Researcher: The target is a glutaredoxin domain-containing protein: MNYVKVKVYATTTCPYCTMIADWLTDKKVAFEKILVDQDQKAAIDMVRRTGQMGVPVTEIVLKDGKSEFIIGFNQPQLAYLLGV

The starting nanobody, numbered sequentially, is: QVQLVESGGGLVQPGGSLRLSCAASGFISFILMRGWYRQAPGKQRELVARFIGYEDKVYADSVKGRFTISGDNAKNTVYLQMNSLKPEDTAVYYCNARRLGSHGGRGGDDYWGQGTQVTVSS

The predicted pose of the binder on its target:
């Protein structure tokens, strides 16, 4: 397990964000959901770090302190990085 | 919807200054980026300056040190101070705003003003 934290940047109305959350729950991966439509500072942070103006964005914090960002619902990349 | 209204363009001599303003109205919540673009005849529209959250400013290399982007959050207005103007700065200047996208996918919504002409000529 090469990661220490999973964050899902989402909005309250985002269907793909729900799909990612459900998929992570099914795989028993703990994650923090960050609602960027309710937290403008978090939205700004997401855009700064990724260049993405839209959700979902999944951040995987690795053991070495670096982050990997997955844009959209990319199951193969999520499975690879999370070892599931 | 968001409406953007530019003002402050005009004719100026080389070495002169202009200050552009862009007032935003309508539903402005979660507008995360504001900026200025320009388009000269026969050229593609190009970024001049932008910021994220009224901070984190980025400038085109051709305007660094001469142009300054700033904002007044209370007035929902973004400014472009243009000093030491050159003939090559002649273009239509457009303000831009980008809103957080909420439905999945790659980008947010873009909003554009109608543009203001800046002409630098002797």
């Amino acid at each position: 397990m090469n990661y220490v934290k999973v964050k899902v940047y989402a909005t309250t109305t985002c269907p793909y964000c729900t799909m990612i959350a459900d998929w992570l729950t099914d795989k028993k991966v703990a994650f923090e959901k960050i609602l960027v439509d309710q937290d403008q500072k978090a939205a700004i942070d997401m855009v700064r770090r990724t260049g993405q103006m839209g959700v979902p964005v999944t951040e995987i914090v690795l053991k070495d302190g670096k982050s990997e960002f997955i844009i959209g619902f990319n199951q193969p990349q999520l499975a690879y990085l999370l070892g599931v | 919807q968001v409406q953007l209204v530019e003002s402050g363009g005009g004719l100026v001599q080389p070495g002169g200054s202009l200050r552009l303003s862009c007032a935003a109205s309508g539903f402005i919540s979660f507008i995360l980026m504001r900026g200025w673009y320009r388009q000269a005849p026969g050229k593609q529209r190009e970024l001049v300056a932008r910021f994220i959250g009224y901070e984190d400013k980025v400038y085109a290399d051709s305007v660094k040190g001469r142009f300054t982007i700033s904002g007044d959050n209370a007035k929902n207005t973004v400014y472009l101070q243009m000093n030491s103007l050159k003939p090559e700065d002649t273009a239509v200047y457009y303000c831009n705003a980008r809103r957080l996208g909420s439905h999945g996918g790659r980008g947010g919504d873009d909003y554009w003003g109608q543009g203001t002409q800046v002409t630098v000529s002797s």

Modeller: All structures and binding effects here are computed, and none is measured.

Researcher: What happens with arginine, proline and serine in place of the binder's His103, Gly104 and Gly105 in CDR3? The histidine grazes target Thr13, and both glycines make backbone hydrogen bonds with target Val55.

Modeller: The variant is predicted to be neutral, so the start remains the running best. Pro104 packs against target Pro56, but Arg103 and Ser105 make only glancing contacts. Both glycine bonds disappear, as does binder Ser102's bond to target Thr11. Gains and losses may cancel.

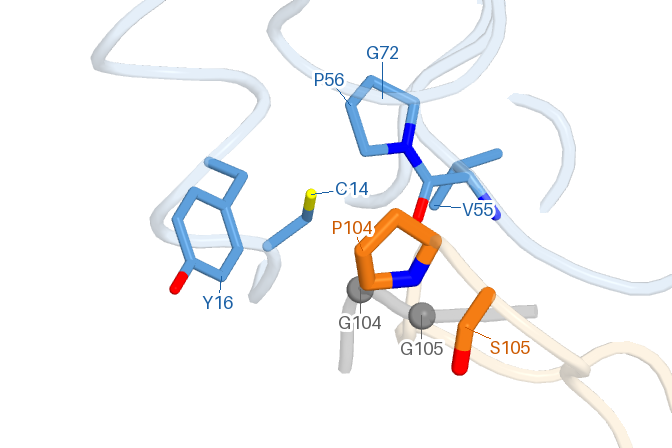
Proline and serine in place of Gly104 and Gly105 near target Val55 and Pro56, with old side chains gray, new ones orange and target residues blue. Dashes in these pictures mark polar contacts in a single prediction; the text follows the consensus of the predictions, so the two can differ.

Researcher: What about valine in place of Leu32, tyrosine in place of Arg99 and phenylalanine in place of Leu100? Leu32, in CDR1, rests against target Gln40, Ala43 and Met53. In CDR3, Arg99 brushes target Met53 and Leu100 meets target Val36.

Modeller: The predicted effect is negative, and the mutations are dropped. No reliable binding arrangement emerges, so the contacts cannot say which is responsible.

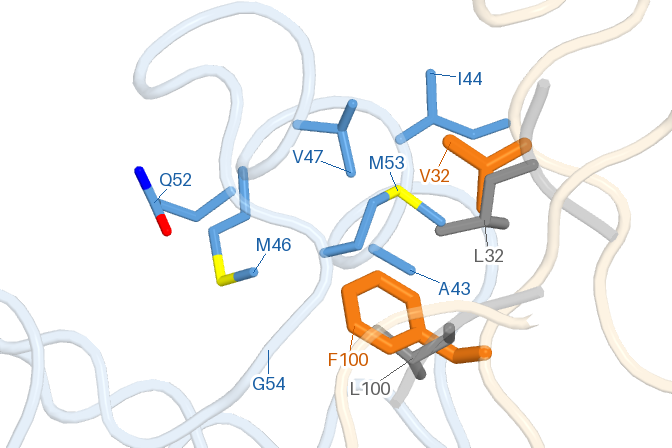
Valine and phenylalanine in place of Leu32 and Leu100, with target Ala43, Ile44 and Met53.

Researcher: Suppose we put serine in place of Gly53, threonine in place of Asp56 and leucine in place of Arg106. In CDR2, Gly53 skims target Ile44 and Asp56 forms a salt bridge with target Arg48. Arg106 lightly touches target Met53 and Gly54.

Modeller: That is expected to be a weaker binder, and we discard it. Its placement is uncertain, but threonine cannot supply aspartate's charge, which may matter.

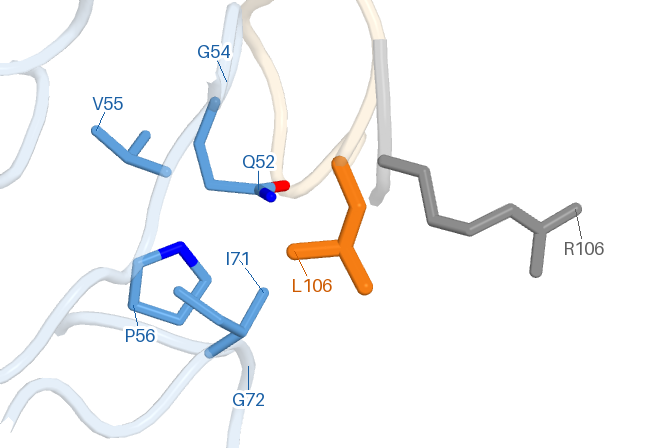
Leucine in place of Arg106, with target Gln52, Val55 and Ile71.

Researcher: And phenylalanine in place of Leu32, asparagine in place of Glu55 and tryptophan in place of Gly105? Leu32 meets the helix around target Ala43, Glu55 pairs with target Arg48, and Gly105 bonds to target Val55.

Modeller: The combination is computed to be unfavorable and is not kept. It has no dependable pose. Either added bulk or the lost charge could be responsible.

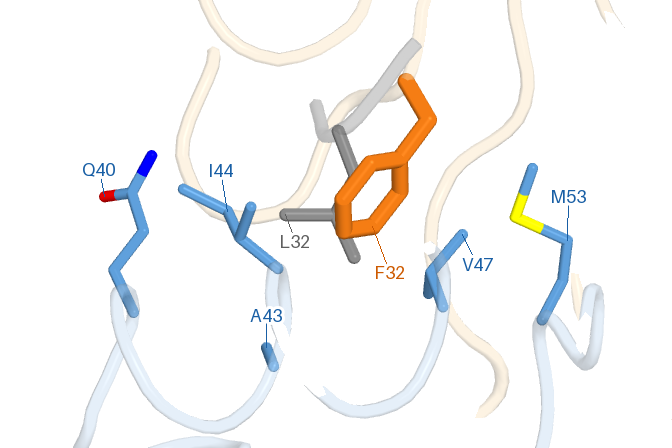
Phenylalanine in place of Leu32, with target Gln40, Ala43 and Met53.

Researcher: How does phenylalanine in place of Arg98 fare alone? That CDR3 arginine only grazes target Met53.

Modeller: It is predicted to be deleterious, so arginine stays. The complex becomes uncertain, which so light a contact hardly explains. Perhaps arginine supports the loop's shape.

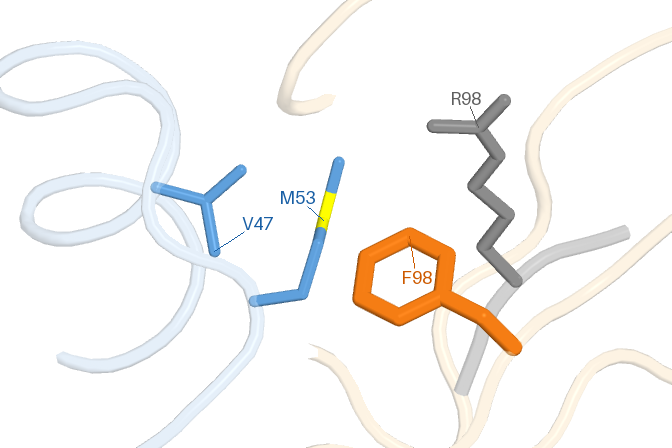
Phenylalanine in place of Arg98, with target Val47 and Met53.

Researcher: Consider glycine in place of Phe30, isoleucine in place of Met33 and glutamine in place of Asp110. Phe30 lies along target Asp37 through Gln40, with a backbone hydrogen bond to the latter. Met33 presses on target Met53, while Asp110 has no lasting contact.

Modeller: A weaker binder is expected, and the running best stands. There is no trustworthy pose, though glycine and isoleucine may both give up useful CDR1 packing.

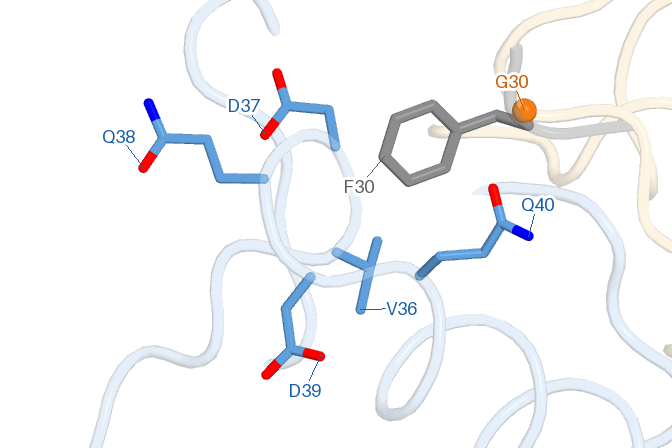
Glycine in place of Phe30, overlaid on the earlier design's pose beside target Asp37 through Gln40.

Researcher: What of threonine and serine in place of Glu55 and Asp56, both partners of target Arg48, with leucine in place of Arg106, which skims target Met53 and Gly54?

Modeller: The predicted effect is negative, so none is retained. The binder's position is unresolved. Removing both acids plausibly costs the attraction to Arg48, although the leucine could contribute.

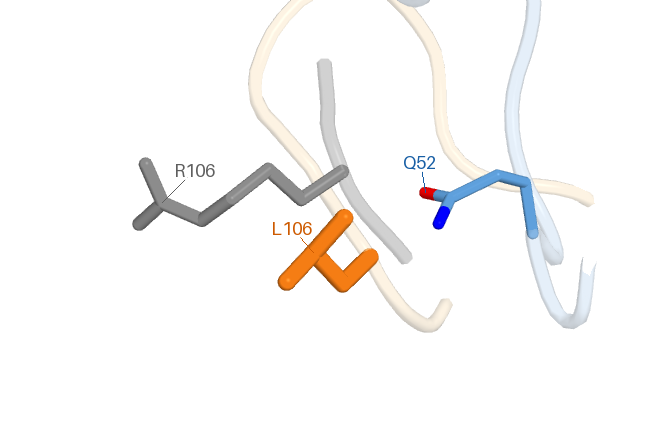
Leucine in place of Arg106, with target Gln52.

Researcher: Take tyrosine in place of Phe30, asparagine in place of Asp56 and lysine in place of Arg99. The originals touch the target's Asp37 stretch, Arg48 and, lightly, Met53, respectively.

Modeller: This is computed to be unfavorable and set aside, with no clear pose. Asparagine resembles aspartate in shape but cannot form its salt bridge, which is one possible cause.

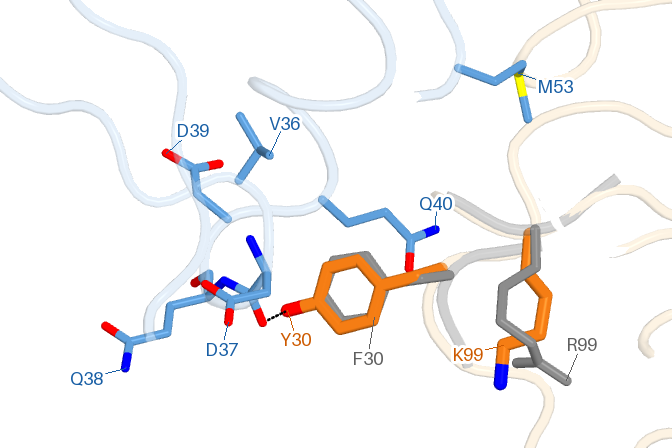
Tyrosine and lysine in place of Phe30 and Arg99, with target Asp37, Gln40 and Met53.

Researcher: How about proline in place of Gly53, lysine in place of Ser102 and serine in place of Arg106? Ser102 has a backbone hydrogen bond to target Thr11. Gly53 just reaches target Ile44, and Arg106 brushes target Met53.

Modeller: These are predicted to be deleterious together, and we leave them. The docking is unreliable. Proline might distort CDR2, or lysine might crowd the target near Thr11.

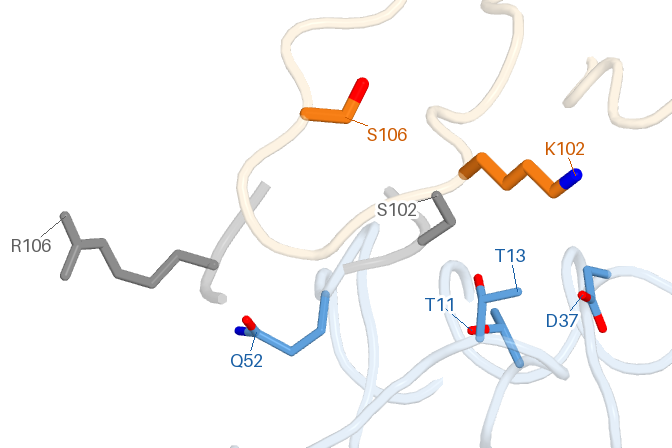
Lysine and serine in place of Ser102 and Arg106, with target Thr11, Thr13 and Gln52.

Researcher: What follows from tyrosine in place of Leu32, aspartate in place of Gly53 and serine in place of Gly107? Leu32 contacts target Gln40, Ala43 and Met53, while the glycines graze target Ile44 and Met53, respectively.

Modeller: The variant is expected to bind more weakly and is dropped. No firm pose results. Tyrosine may be too large for leucine's space, but the mutations cannot be judged separately.

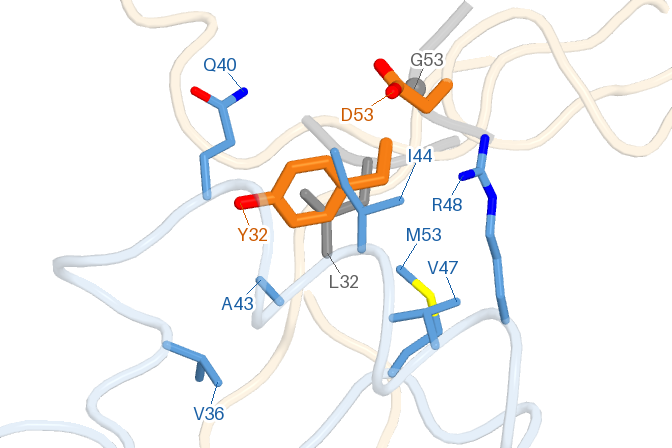
Tyrosine and aspartate in place of Leu32 and Gly53, with target Ala43, Ile44 and Met53.

Researcher: And just methionine in place of Leu32, against that same patch of target Gln40, Ala43 and Met53?

Modeller: The predicted effect is negative, so leucine stays. Even this similarly sized hydrophobic residue leaves the pose in doubt. Together with the valine and aromatic variants, that suggests leucine's particular branched shape matters.

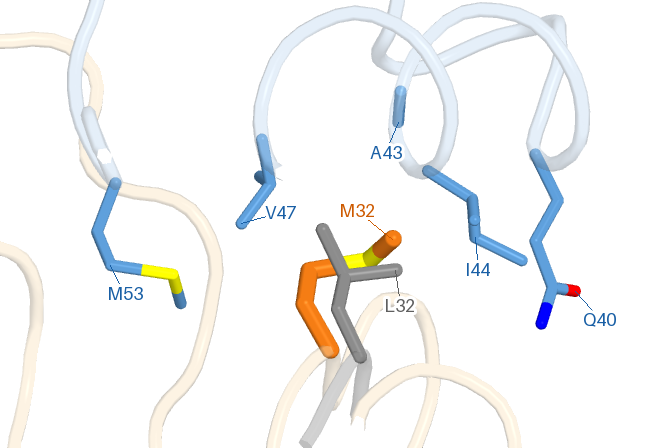
Methionine in place of Leu32, with target Gln40, Ala43 and Met53.

Researcher: Try leucine in place of Phe30, tyrosine in place of Arg99 and glycine in place of Ser102. Phe30 covers target Asp37 through Gln40, Arg99 skims target Met53, and Ser102 bonds to target Thr11.

Modeller: That set is computed to be unfavorable and is not adopted. Without a credible pose, the contacts offer no explanation, though glycine could loosen CDR3.

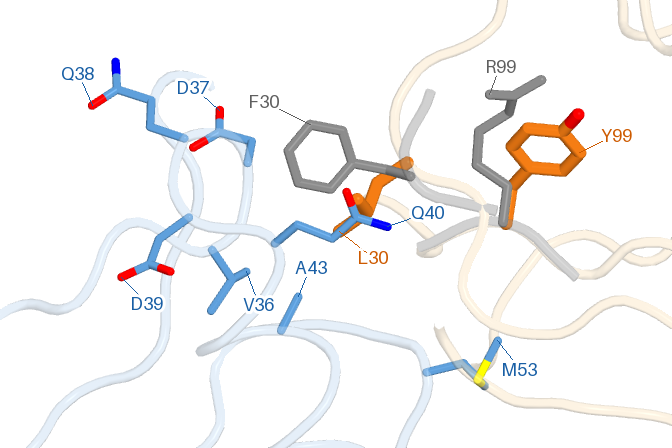
Leucine and tyrosine in place of Phe30 and Arg99, with target Asp37, Gln40 and Met53.

Researcher: What about tryptophan in place of Phe30, methionine in place of Leu100 and alanine in place of Ser102? The originals meet the target's Asp37 stretch, Val36 and Thr11, respectively.

Modeller: They are predicted to be deleterious, leaving the start as the running best. The geometry is uncertain. Reshaped packing or the loss of serine's hydroxyl could contribute.

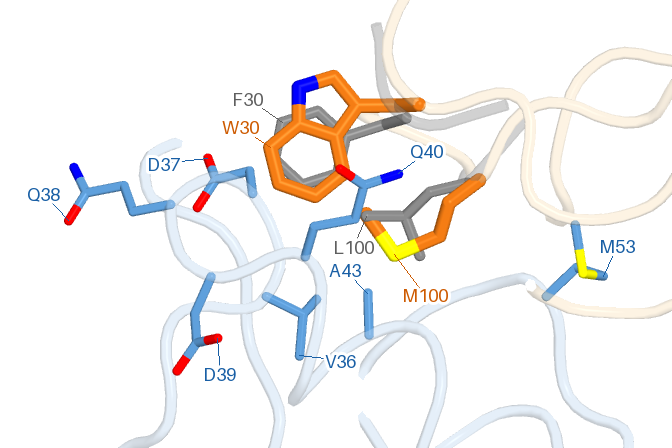
Tryptophan and methionine in place of Phe30 and Leu100, with target Val36, Asp37 and Gln40.

Researcher: Suppose we use leucine in place of Ile52, aspartate in place of Gly53 and serine in place of Gly105. Ile52 leans on target Arg48, Gly53 grazes target Ile44, and Gly105 bonds to target Val55's backbone.

Modeller: This is expected to be a stronger binder and becomes the running best, with all three mutations. Leu52 reaches target Ile44 and Val47 as well as Arg48, and Asp53 packs against Ile44. Ser105 loses the backbone bond and only skims target Gly54 and Val55. Fuller coverage of the helix's hydrophobic face probably helps, though no mutation is isolated, and Asp53 also appeared in a variant predicted to be weaker.

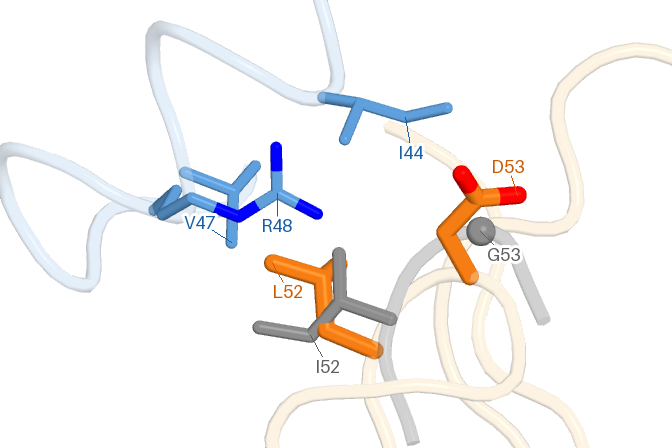
Leucine and aspartate in place of Ile52 and Gly53, with target Ile44, Val47 and Arg48.

Researcher: From there, what about leucine in place of Phe30, tryptophan in place of Leu52 and serine in place of Gly108? Phe30 lies along the target's Asp37 stretch, Leu52 covers that helix face, and Gly108 brushes target Met53.

Modeller: The predicted effect is strongly negative, so we keep none. No convincing complex emerges. Tryptophan may overfill the space that leucine fits.

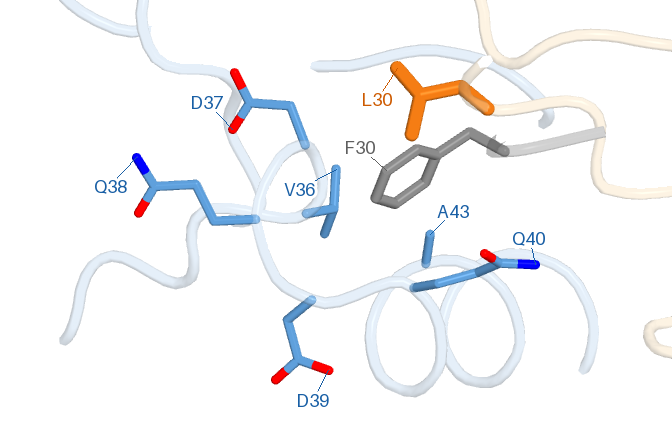
Leucine in place of Phe30, with target Asp37 through Gln40.

Researcher: And asparagine in place of Phe30, tyrosine in place of Asp53 and methionine in place of Arg98? These pack against the target's Asp37 stretch, Ile44 and Met53, respectively.

Modeller: The variant is computed to be highly unfavorable and is discarded. Its pose is undetermined. Losing Arg98 is a suspect, given the earlier single mutation there, but tyrosine could also crowd the helix.

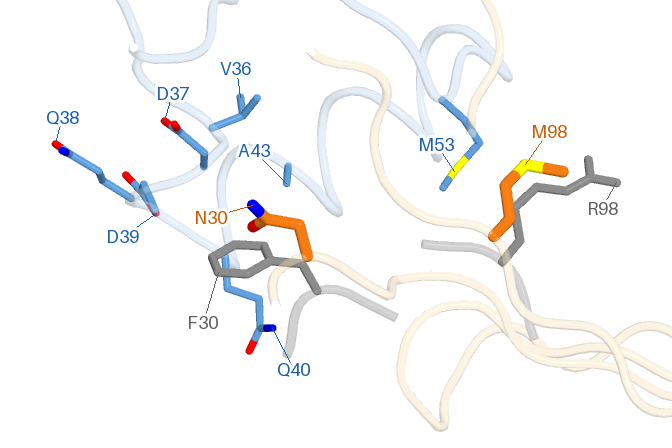
Asparagine and methionine in place of Phe30 and Arg98, with target Asp37, Gln40 and Met53.

Researcher: What if asparagine in place of Phe30 comes with serine in place of Gly101 and arginine in place of His103? Phe30 spans target Asp37 through Gln40, Gly101 bonds to target Met53's backbone, and His103 skims target Val55.

Modeller: That is predicted to be beneficial, and all three enter the running best. Asn30 contacts only target Asp37, Ser101 bonds to the backbones of target Met53 and Val55, and Arg103 grazes target Tyr16. Binder Ser102 and Arg106 gain hydrogen bonds to target Thr11 and Met53, respectively. Binder Leu52, Arg98 and Leu100 lose packing against target Arg48, Met53 and Ala43, in that order. The richer CDR3 bonding may outweigh those losses, but no single mutation can take credit.

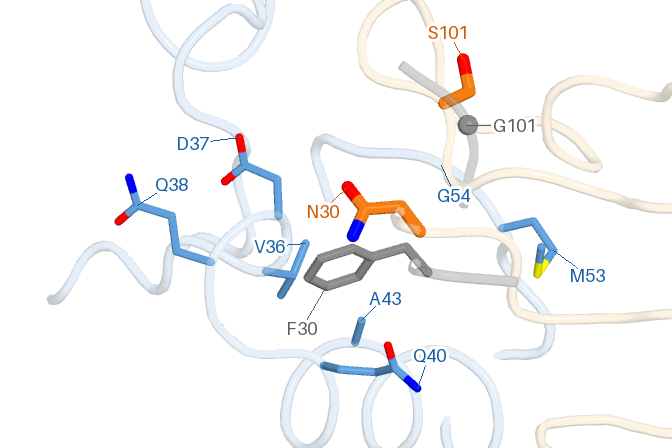
Asparagine and serine in place of Phe30 and Gly101, with target Asp37, Met53 and Gly54.

Researcher: What does proline in place of Gly104 do alone here? The glycine has a backbone hydrogen bond with target Val55.

Modeller: A much stronger binder is expected, making this the running best. Pro104 gives up that bond and packs against target Pro56. Binder Arg98 regains target Met53, and Leu100 adds target Thr11 and Asp37. Ser102 loses packing on Thr11, and Arg106 loses its bond to Met53.

Proline probably stiffens the glycine-rich loop while offering a nonpolar ring. Yet Pro104, Arg103 and Ser105 together were predicted to be neutral in the starting design, so the benefit appears to depend on the surrounding sequence.

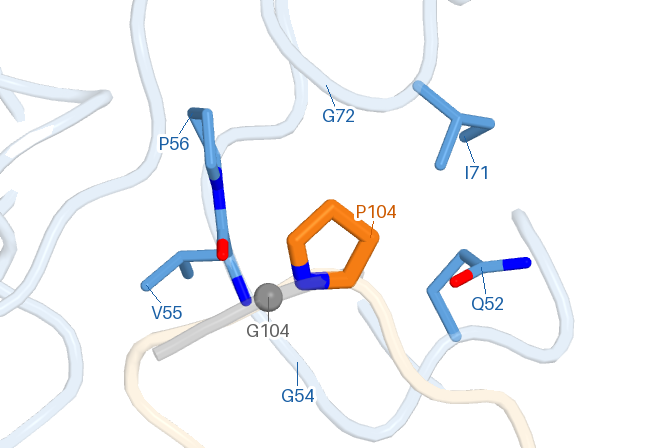
Proline in place of Gly104, with target Val55, Pro56 and Ile71.

Researcher: Which design is best overall?

Modeller: That one, with a confidently modelled interface and far stronger predicted binding than the start. It carries Asn30, Leu52, Asp53, Ser101, Arg103, Pro104 and Ser105: QVQLVESGGGLVQPGGSLRLSCAASGFISNILMRGWYRQAPGKQRELVARFLDYEDKVYADSVKGRFTISGDNAKNTVYLQMNSLKPEDTAVYYCNARRLSSRPSRGGDDYWGQGTQVTVSS

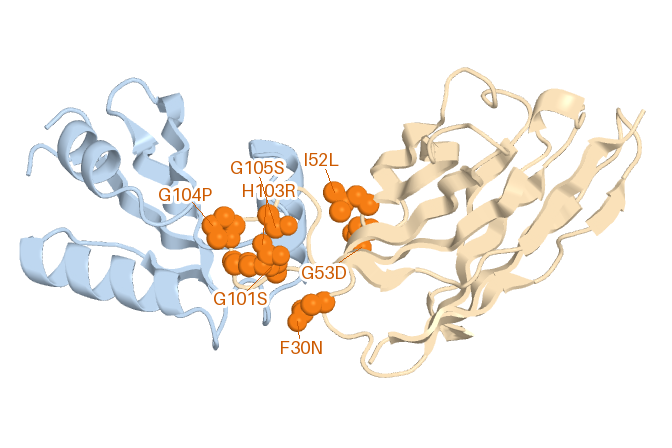
The final complex, with the target pale blue, the binder pale orange and side chains that differ from the start as orange spheres.

Researcher: What does this target want from a binder?

Modeller: The predictions favor moderately sized hydrophobic side chains against the target's helix and nearby loops. Binder Leu32 and Leu52 cover target Ala43, Ile44 and Val47, while Leu100 meets target Val36. Binder Leu32, Met33 and Arg98 gather around target Met53.

They also favor acids at binder positions 55 and 56 for target Arg48, with binder Asp53 hydrogen bonding to target Gln40 and Asn30 to target Asp37's backbone.

In CDR3, Ser101, Arg103 and Ser105 bond through their backbones to the target's Gln52 to Val55 stretch. Small, polar Ser102 bonds to target Thr11 and Thr13, and rigid Pro104 rests on target Pro56.

The clearest things to avoid are methionine at binder position 32 and phenylalanine at 98, each predicted to be deleterious alone. Neutralizing the acids or putting aromatics at binder positions 32, 52 or 53 also looks unfavorable, though that evidence comes only from combined mutations.